# Side-chain changes in a minibinder against a Fusibacter histidine phosphatase family protein

The surface this binder covers is a patchwork of loops and short helical stretches, with tryptophans and tyrosines set among charged side chains. It belongs to a histidine phosphatase family protein from an unclassified Fusibacter, and the sequence shown may be a single domain. Every structure and binding effect described here is computed, not measured.

Target sequence: MVVQMTTIYLTRHGQTEWNLEGRSQGKLDSKLTELGRKQAQWLAERLQPISFDAVYTSTSGRTIETQEIIMAGKSVKTTRLEGLCEMDFGSWQGKLWDEVREENPKRYDDFWKNPSAFEPDCGESYATFVKRVNEALDEITQKHEGETILIVAHGGVLKAIYSQLQNIPLDEFWTQKPYMHSANLTIIERQEGSDTFLLQGCIDHYPEQEKAKFDY

Starting binder, 89 residues: SEQREKTQKELKEVAEEMLKKYPDMDPKIKELAEKAKEEAKKDFDKAFKLADKLLKAIEDNPEEAEKMGKDREKLADVMMKMAILLYYT

Computed backbone of the complex, before any changes:
Amino acid sequence: MVVQMTTIYLTRHGQTEWNLEGRSQGKLDSKLTELGRKQAQWLAERLQPISFDAVYTSTSGRTIETQEIIMAGKSVKTTRLEGLCEMDFGSWQGKLWDEVREENPKRYDDFWKNPSAFEPDCGESYATFVKRVNEALDEITQKHEGETILIVAHGGVLKAIYSQLQNIPLDEFWTQKPYMHSANLTIIERQEGSDTFLLQGCIDHYPEQEKAKFDY
Amino acid sequence: SEQREKTQKELKEVAEEMLKKYPDMDPKIKELAEKAKEEAKKDFDKAFKLADKLLKAIEDNPEEAEKMGKDREKLADVMMKMAILLYYT
Repeated sequence: MVVQMTTIYLTRHGQTEWNLEGRSQGKLDSKLTELGRKQAQWLAERLQPISFDAVYTSTSGRTIETQEIIMAGKSVKTTRLEGLCEMDFGSWQGKLWDEVREENPKRYDDFWKNPSAFEPDCGESYATFVKRVNEALDEITQKHEGETILIVAHGGVLKAIYSQLQNIPLDEFWTQKPYMHSANLTIIERQEGSDTFLLQGCIDHYPEQEKAKFDY
Repeated sequence: SEQREKTQKELKEVAEEMLKKYPDMDPKIKELAEKAKEEAKKDFDKAFKLADKLLKAIEDNPEEAEKMGKDREKLADVMMKMAILLYYT
């Protein structure tokens, strides 16, 4: 019996205008910055020799724009999935994080520091978010046994995948490593009952000057 | 951005207060606090990484962690704000 693996290349979209402003996005969207486009291009160069059987994004423009840069000049089936969208932040969406914090410091602190205590007002709970993301991942990988795929998603989505596959406690959701750099690279091999991380949050494709910002 | 500049200023202030309040702190922690203070006004990404190293150095030293108590928490709060701006928005 031949056991076939799905190889998953997983990344976060490039920096957006709202990332730079410090504004909550969730189900809303903003354009990639000039740096965000460069980040996608650096990953594109790294991934140039890889032949993907399929590509998946969320339905958000920022993941689609990132995917288009990564896959420029390549013809591959690309599917947009709602299940890969960032957490729905409800009434926070479009607000500066400073405004969110000032309006309700307890809810803000629970979200980032005490996820188990967090109560959404009209967005998603952590339980709903983690469940739908991992169901989307399962659905994708079941279609691609023995294949290599690319997934372009969001910081929270990557954290939800890591937390499920590595059994990270909910209250460590945001503090778990690695940091989700824009256009970082994670590689997972999945086969029946087993997930192996080959690479976690790697930015080796960044130019040396950009990488040096993180070496102190 | 305005939020990045505000959190950089907050990091500088926290580091300055720690250096002032705990002049006899562990030499490694002192070196990291000085570096974090200096980088706070130059490069956001480098400042964050130094703050992360500083917090870890404090937490790995239980005597210093207990002594610094609330100031350690202020550092962690600033770091969370910086991480949100870098990775989670």

Each variant is made from the current lead, the best design so far, and compared with it. Binder residues are given by position or labelled as the binder's; all other numbered residues belong to the target.

## K to A at position 6, D to E at position 45

The binder's K6 forms a salt bridge with D98, near the like-charged R101. Its D45 pairs with K213 and rests against K213 and F214. The predicted result of both changes is no real difference in affinity.

The alanine has no lasting contact, and the glutamate keeps the packing without the salt bridge. Both ion pairs therefore seem dispensable. The starting design remains the lead.

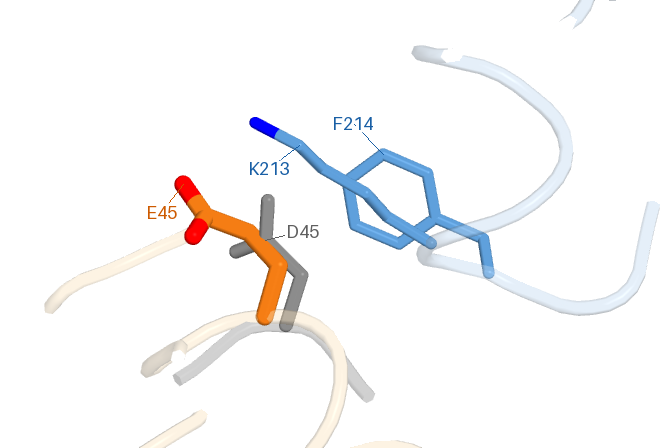
D to E at position 45 beside K213 and F214, with the old side chain gray, the new one orange and target residues blue. Here and below, any dashes link polar atoms that lie close in one sampled model; a bond that most other predictions lack is treated as absent in the text.

## Y to P at position 87, T to Q at position 89

The binder's Y87 lies against Y179, M180 and H181, while its terminal T89 hydrogen-bonds to N19 and Q25 and touches W97. With these changes, binding is expected to be severely compromised.

The complex has no reliable modelled arrangement, so new contacts cannot be read. Proline removes an aromatic ring and may distort the end of the helix, but the two effects are not separated here.

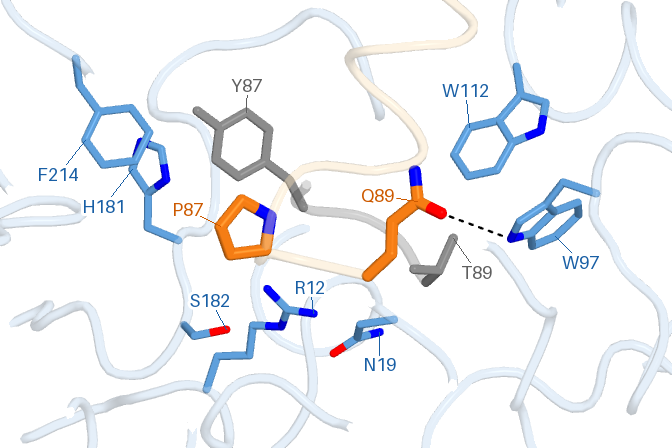
Y to P at position 87 and T to Q at position 89, with R12, N19, W97 and H181.

## S to A at position 1, D to H at position 45

The binder's S1 hydrogen-bonds to the L20 backbone and touches E21, and its D45 pairs with K213. Weaker binding is computed for this variant.

The alanine only grazes its neighbors. The histidine still meets K213 and F214 but forms no salt bridge, and binder D43 leaves K213. Loosening at either site could be responsible.

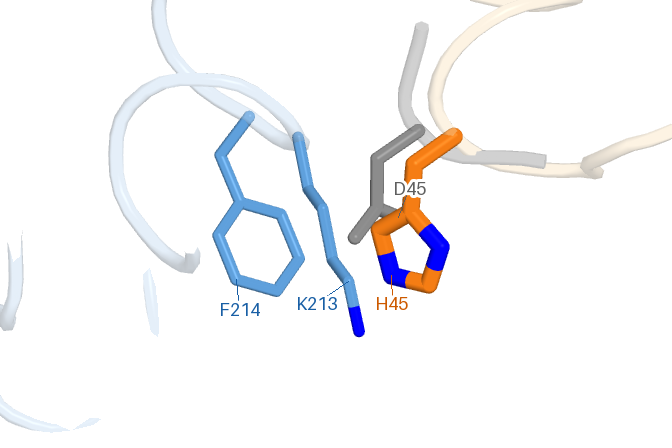
D to H at position 45, with K213 and F214.

## I to T at position 84

The binder's I84 sits against W97 and W112. The prediction for threonine is a loss in affinity.

It reaches both tryptophans, but a smaller, more polar side chain presumably complements their rings less well in this design.

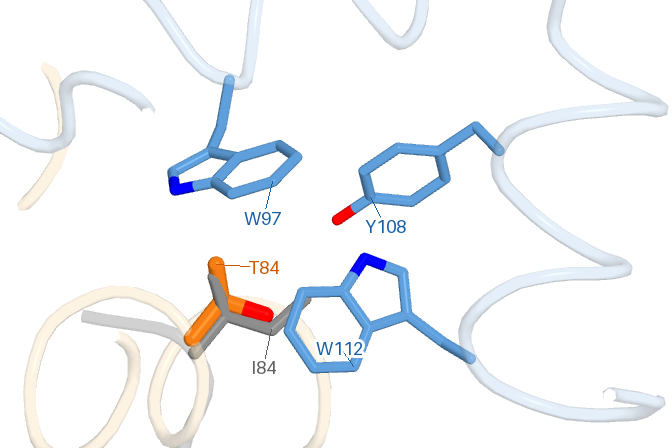
I to T at position 84, with W97, Y108 and W112.

## Q to T at position 3

The binder's Q3 hydrogen-bonds to the backbones of E21, G22 and D98 and also touches L96. Binding is expected to be little affected by this change.

Threonine retains only the bond to E21, while binder K49 picks up Y216. The glutamine's network may contribute less than its extent suggests. The lead is unchanged.

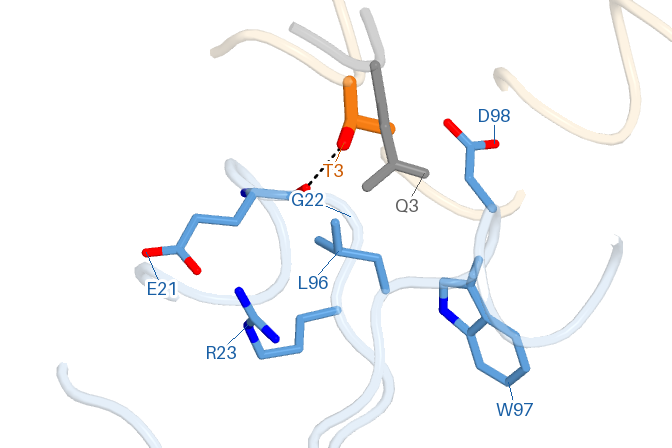
Q to T at position 3, with E21, G22, L96 and D98.

## K to F at position 49

The binder's K49 touches only F214. The calculation gives tighter binding with phenylalanine.

The new ring contacts Y179 and H181 as well as F214, and probably fills this aromatic patch better than a flexible, charged lysine. This variant becomes the current lead.

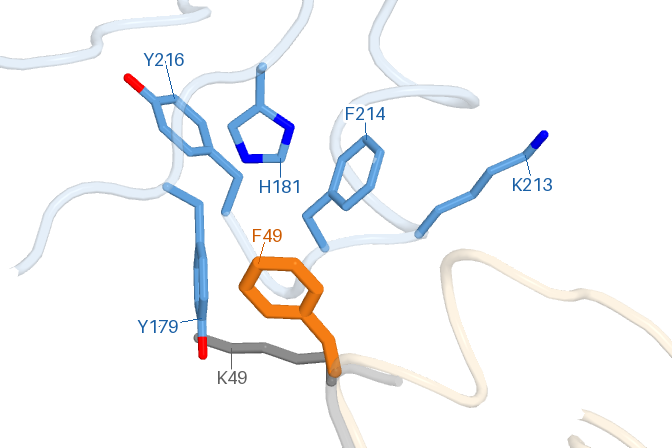
K to F at position 49, with Y179, H181 and F214.

## F to Q at position 49, L to R at position 85

The binder's F49 spans Y179, H181 and F214, and its L85 rests on G22. The predicted outcome is reduced affinity.

Glutamine reaches only F214. Arginine pairs with D98, but binder Q3 loses its bonds to E21 and G22. Giving up the ring plausibly costs something, though the arginine may share the blame.

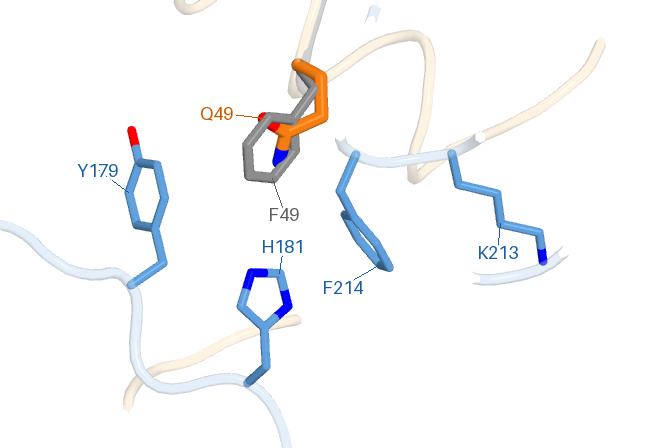
F to Q at position 49, with Y179, H181 and F214.

## K to E at position 56, K to R at position 81

The binder's K56 has no persistent target contact, and its K81 lies against R101 despite their like charges. Together these changes are expected to improve binding.

The glutamate also stays clear of the target, and the arginine remains against R101. Salt bridges appear from binder D52 to K177 and from binder D77 to R101, while binder Y88 loses its bond to W174. Better charge pairing may explain the gain, which cannot be assigned to either change alone. Both enter the current lead.

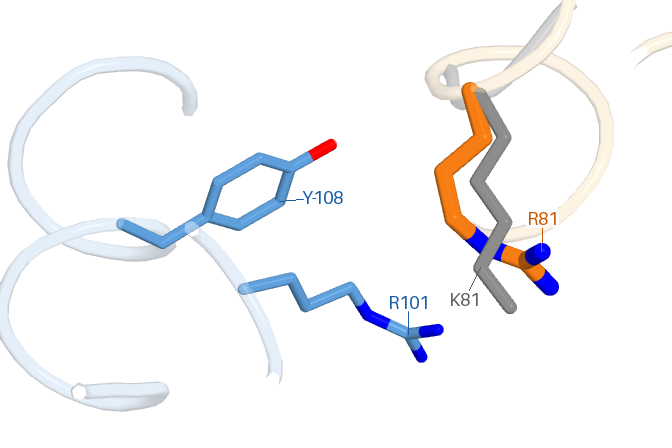
K to R at position 81, with R101 and Y108.

## Q to R at position 3, M to Y at position 80, T to H at position 89

The binder's Q3 bonds to target backbone, its M80 only brushes W112 and T175, and its T89 bonds to N19 and Q25. Much weaker binding is computed.

Arginine pairs with D98, tyrosine meets K113 and T175, and histidine bonds to W97. These new contacts come at the expense of the threonine's bonds, the glutamine's backbone bonds and the bridge from binder D52 to K177. Histidine may be too bulky for the terminal site, although it is not tested alone.

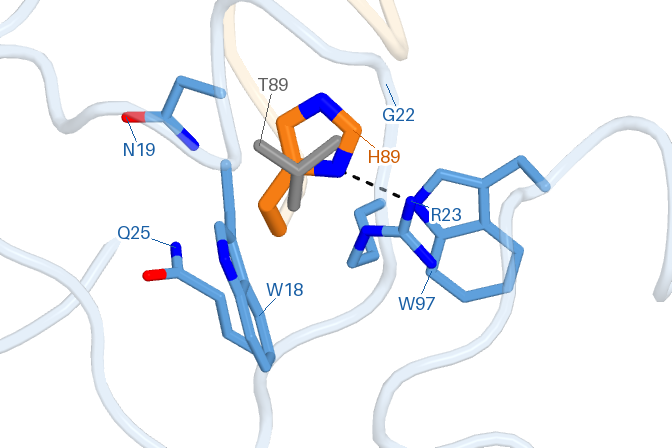
T to H at position 89, with N19, G22, Q25 and W97.

## S to N at position 1, Y to P at position 87, Y to F at position 88

The binder's S1 bonds to L20. Its Y87 covers Y179, M180 and H181, and its Y88 lies against W112, K159, W174 and M180. The expected effect is a loss in affinity.

Asparagine bonds to the L20 and E21 backbones. Proline moves to Q15 and N19, and the phenylalanine takes over the site the preceding ring has vacated. This shift may partly compensate, but it abandons W112 and W174.

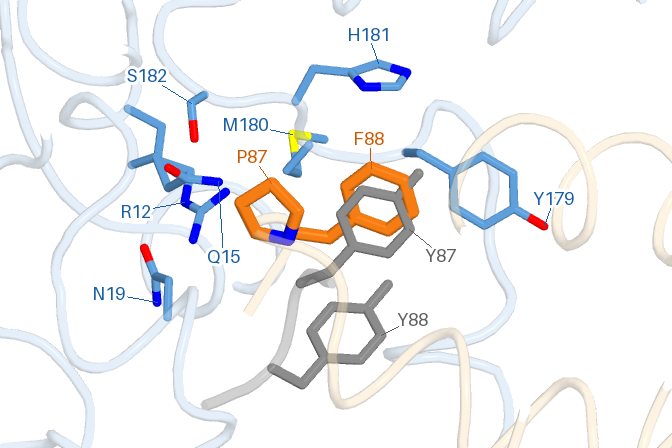
Y to P at position 87 and Y to F at position 88 near R12, Y179, M180 and H181, with the old binder overlaid on the new pose.

## D to E at position 45, I to T at position 84

The binder's D45 pairs with K213 near the like-charged E210, and its I84 contacts W97 and W112. Binding is predicted to be essentially unaffected.

Glutamate keeps the salt bridge, and threonine keeps both tryptophans. Binder M80 gains W112 and binder R81 gains Y108, which may offset the cost seen earlier for threonine alone. The preference for isoleucine thus appears to depend on context. Neither change is kept.

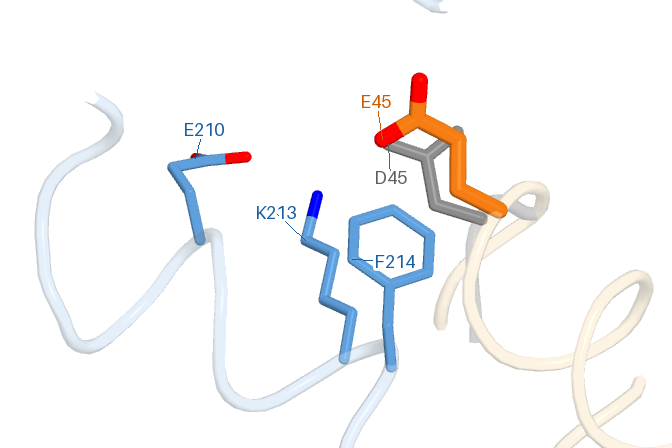
D to E at position 45, with E210, K213 and F214.

## Y to P at position 87

The binder's Y87 packs against Y179, M180 and H181, and hydrogen-bonds to H181 and, through its backbone, to R12. For proline alone, computed binding is far weaker.

The backbone bond to R12 survives, but the residue now touches Q15 and N19, and binder D77 loses R101. This single change shows that proline suffices for a large predicted loss, probably through the missing ring, a distorted helix end, or both.

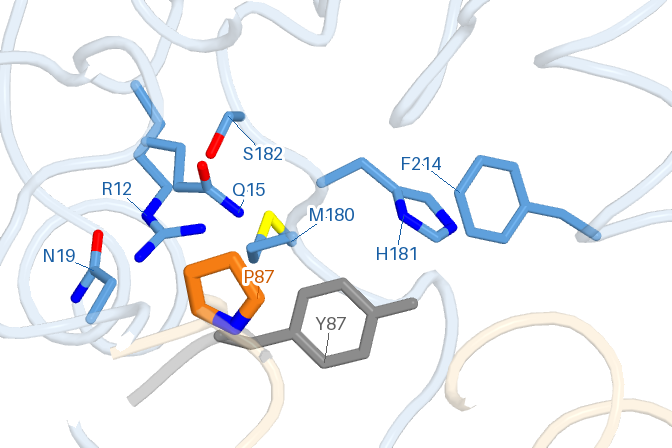
Y to P at position 87, with R12, Q15, N19, M180 and H181.

## Q to K at position 3, F to K at position 49, Y to P at position 87

In the current lead, binder Q3 bonds to target backbone, binder F49 contacts F214, D215 and Y216, and binder Y87 covers Y179 to H181. A large loss in affinity is predicted.

The binder cannot be placed with confidence. Proline could account for this by itself, leaving the effect of the lysines unresolved.

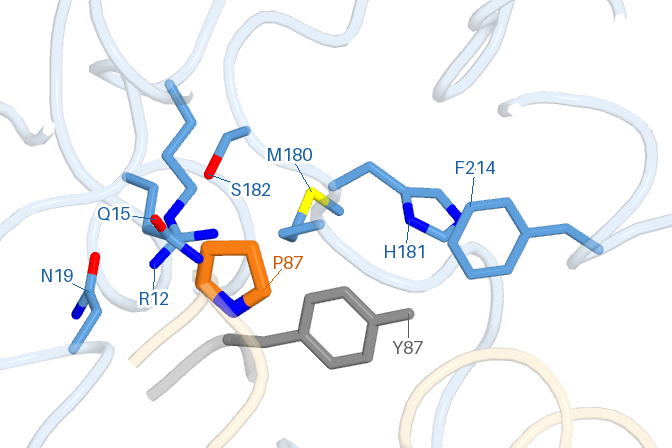
Y to P at position 87 near R12, M180 and H181, with the variant overlaid on the earlier design's pose.

## L to F at position 50

The binder's L50 touches Y216, at the target's C-terminus. Phenylalanine is expected to leave binding much as it is.

It contacts the same tyrosine and nothing more, so the added bulk apparently finds no further surface to bury. Leucine stays.

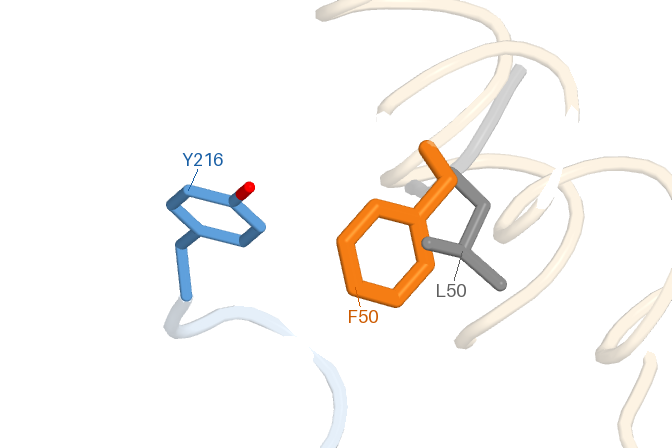
L to F at position 50, with Y216.

## I to L at position 84, Y to P at position 87

The binder's I84 meets W97 and W112, and its Y87 meets Y179, M180 and H181. The calculation points to much weaker binding.

No dependable pose emerges. Given the effect of proline alone, this says little about leucine at position 84.

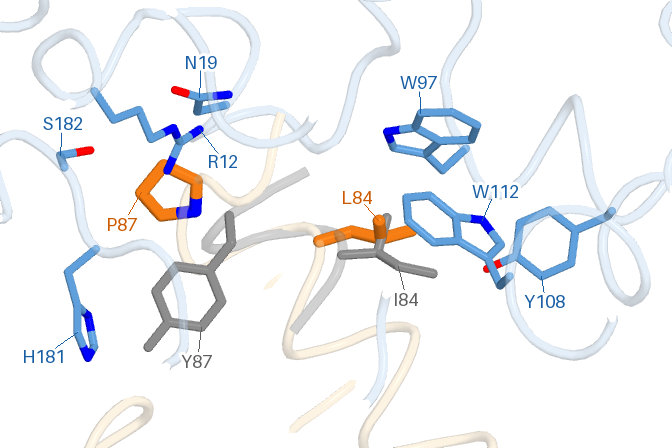
I to L at position 84 and Y to P at position 87, with W97, W112 and H181.

## D to E at position 52, Y to F at position 87

The binder's D52 pairs with K177 and bonds to Y179, while its Y87 both packs against and bonds to H181. The predicted result is a gain in affinity.

Glutamate preserves the aspartate's contacts. Phenylalanine keeps the packing on Y179, M180 and H181 without the hydrogen bonds, suggesting that the ring matters more than the hydroxyl. Binder Y88 regains its bond to W174, and binder M80 meets W112. The two changes are not separated, and both pass into the current lead.

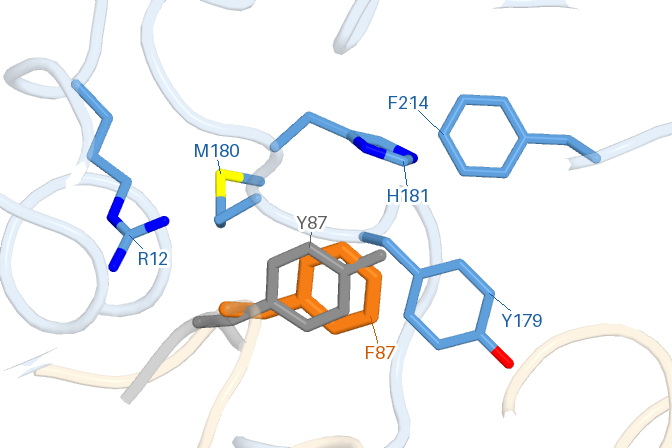
Y to F at position 87, with R12, Y179, M180 and H181.

## K to R at position 6, M to L at position 80, L to M at position 85

The binder's K6 pairs with D98, its M80 touches W112, and its L85 rests on G22. With all three changes, binding is expected to improve.

Arginine and methionine keep their predecessors' partners, while leucine reaches K113 as well as W112. Binder R4 gains a bond to the L20 backbone, and binder D77 loses its bridge to K113. A closer nonpolar fit is possible, but these small shifts do not clearly explain the result. This variant becomes the current lead.

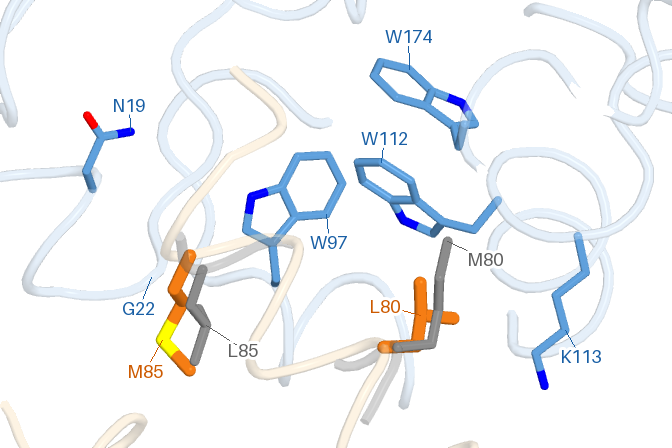
M to L at position 80 and L to M at position 85, with G22, W112 and K113.

## Q to W at position 3, F to E at position 48, E to Q at position 52

The binder's Q3 bonds to the backbones of E21, G22 and D98. Its F48 and E52 both contact Y179, and the glutamate also pairs with K177. Weaker binding is computed.

Tryptophan lies against G22, W97 and D98 without those bonds, and position 48 loses steady contact. Glutamine keeps Y179 but not K177, which pairs with binder E56 instead. Reduced cover of Y179 and the lost hydrogen bonds are both plausible causes.

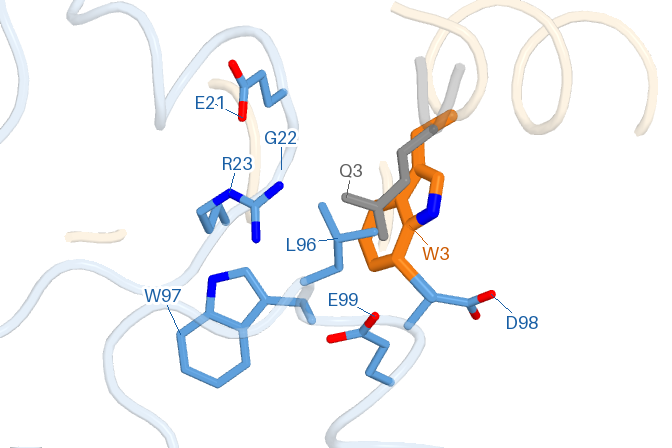
Q to W at position 3, with E21, G22, W97 and D98.

## The final design

The best design overall carries R6, F49, E52, E56, L80, R81, M85 and F87 as its changed binder residues. It is predicted to bind far better than the starting design, with a confidently modelled interface.

Final binder: SEQRERTQKELKEVAEEMLKKYPDMDPKIKELAEKAKEEAKKDFDKAFFLAEKLLEAIEDNPEEAEKMGKDREKLADVMLRMAIMLFYT

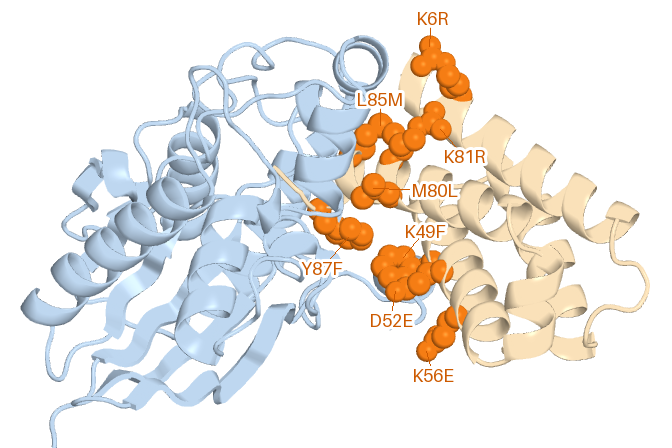
The whole final complex, with the target pale blue, the binder pale orange and side chains that differ from the start as orange spheres.

## What this target wants from a binder

The predictions favor aromatic rings against the patch formed by Y179, M180, H181 and F214. The best-supported positions are 49, where phenylalanine helps on its own, and 87, where phenylalanine or tyrosine serves. Binder F48 adds cover on Y179, and binder Y88 reaches W112 and W174. Around W97 and W112, the favored design has aliphatic side chains at positions 80 and 84, although threonine at 84 is tolerated in one setting.

Among polar contacts, it places acids at positions 52 and 77 opposite K177 and R101, and a small threonine at position 89, whose backbone bonds to R12 and H13. These rest on weaker evidence, as none is changed alone. Positions 3, 6, 45 and 50 each accept some substitution with little predicted effect.

Above all, the predictions disfavor proline at position 87. They also argue, from combined changes only, against larger side chains at position 89 and against trading the rings at positions 48 and 49 for polar groups, even when a new salt bridge forms elsewhere.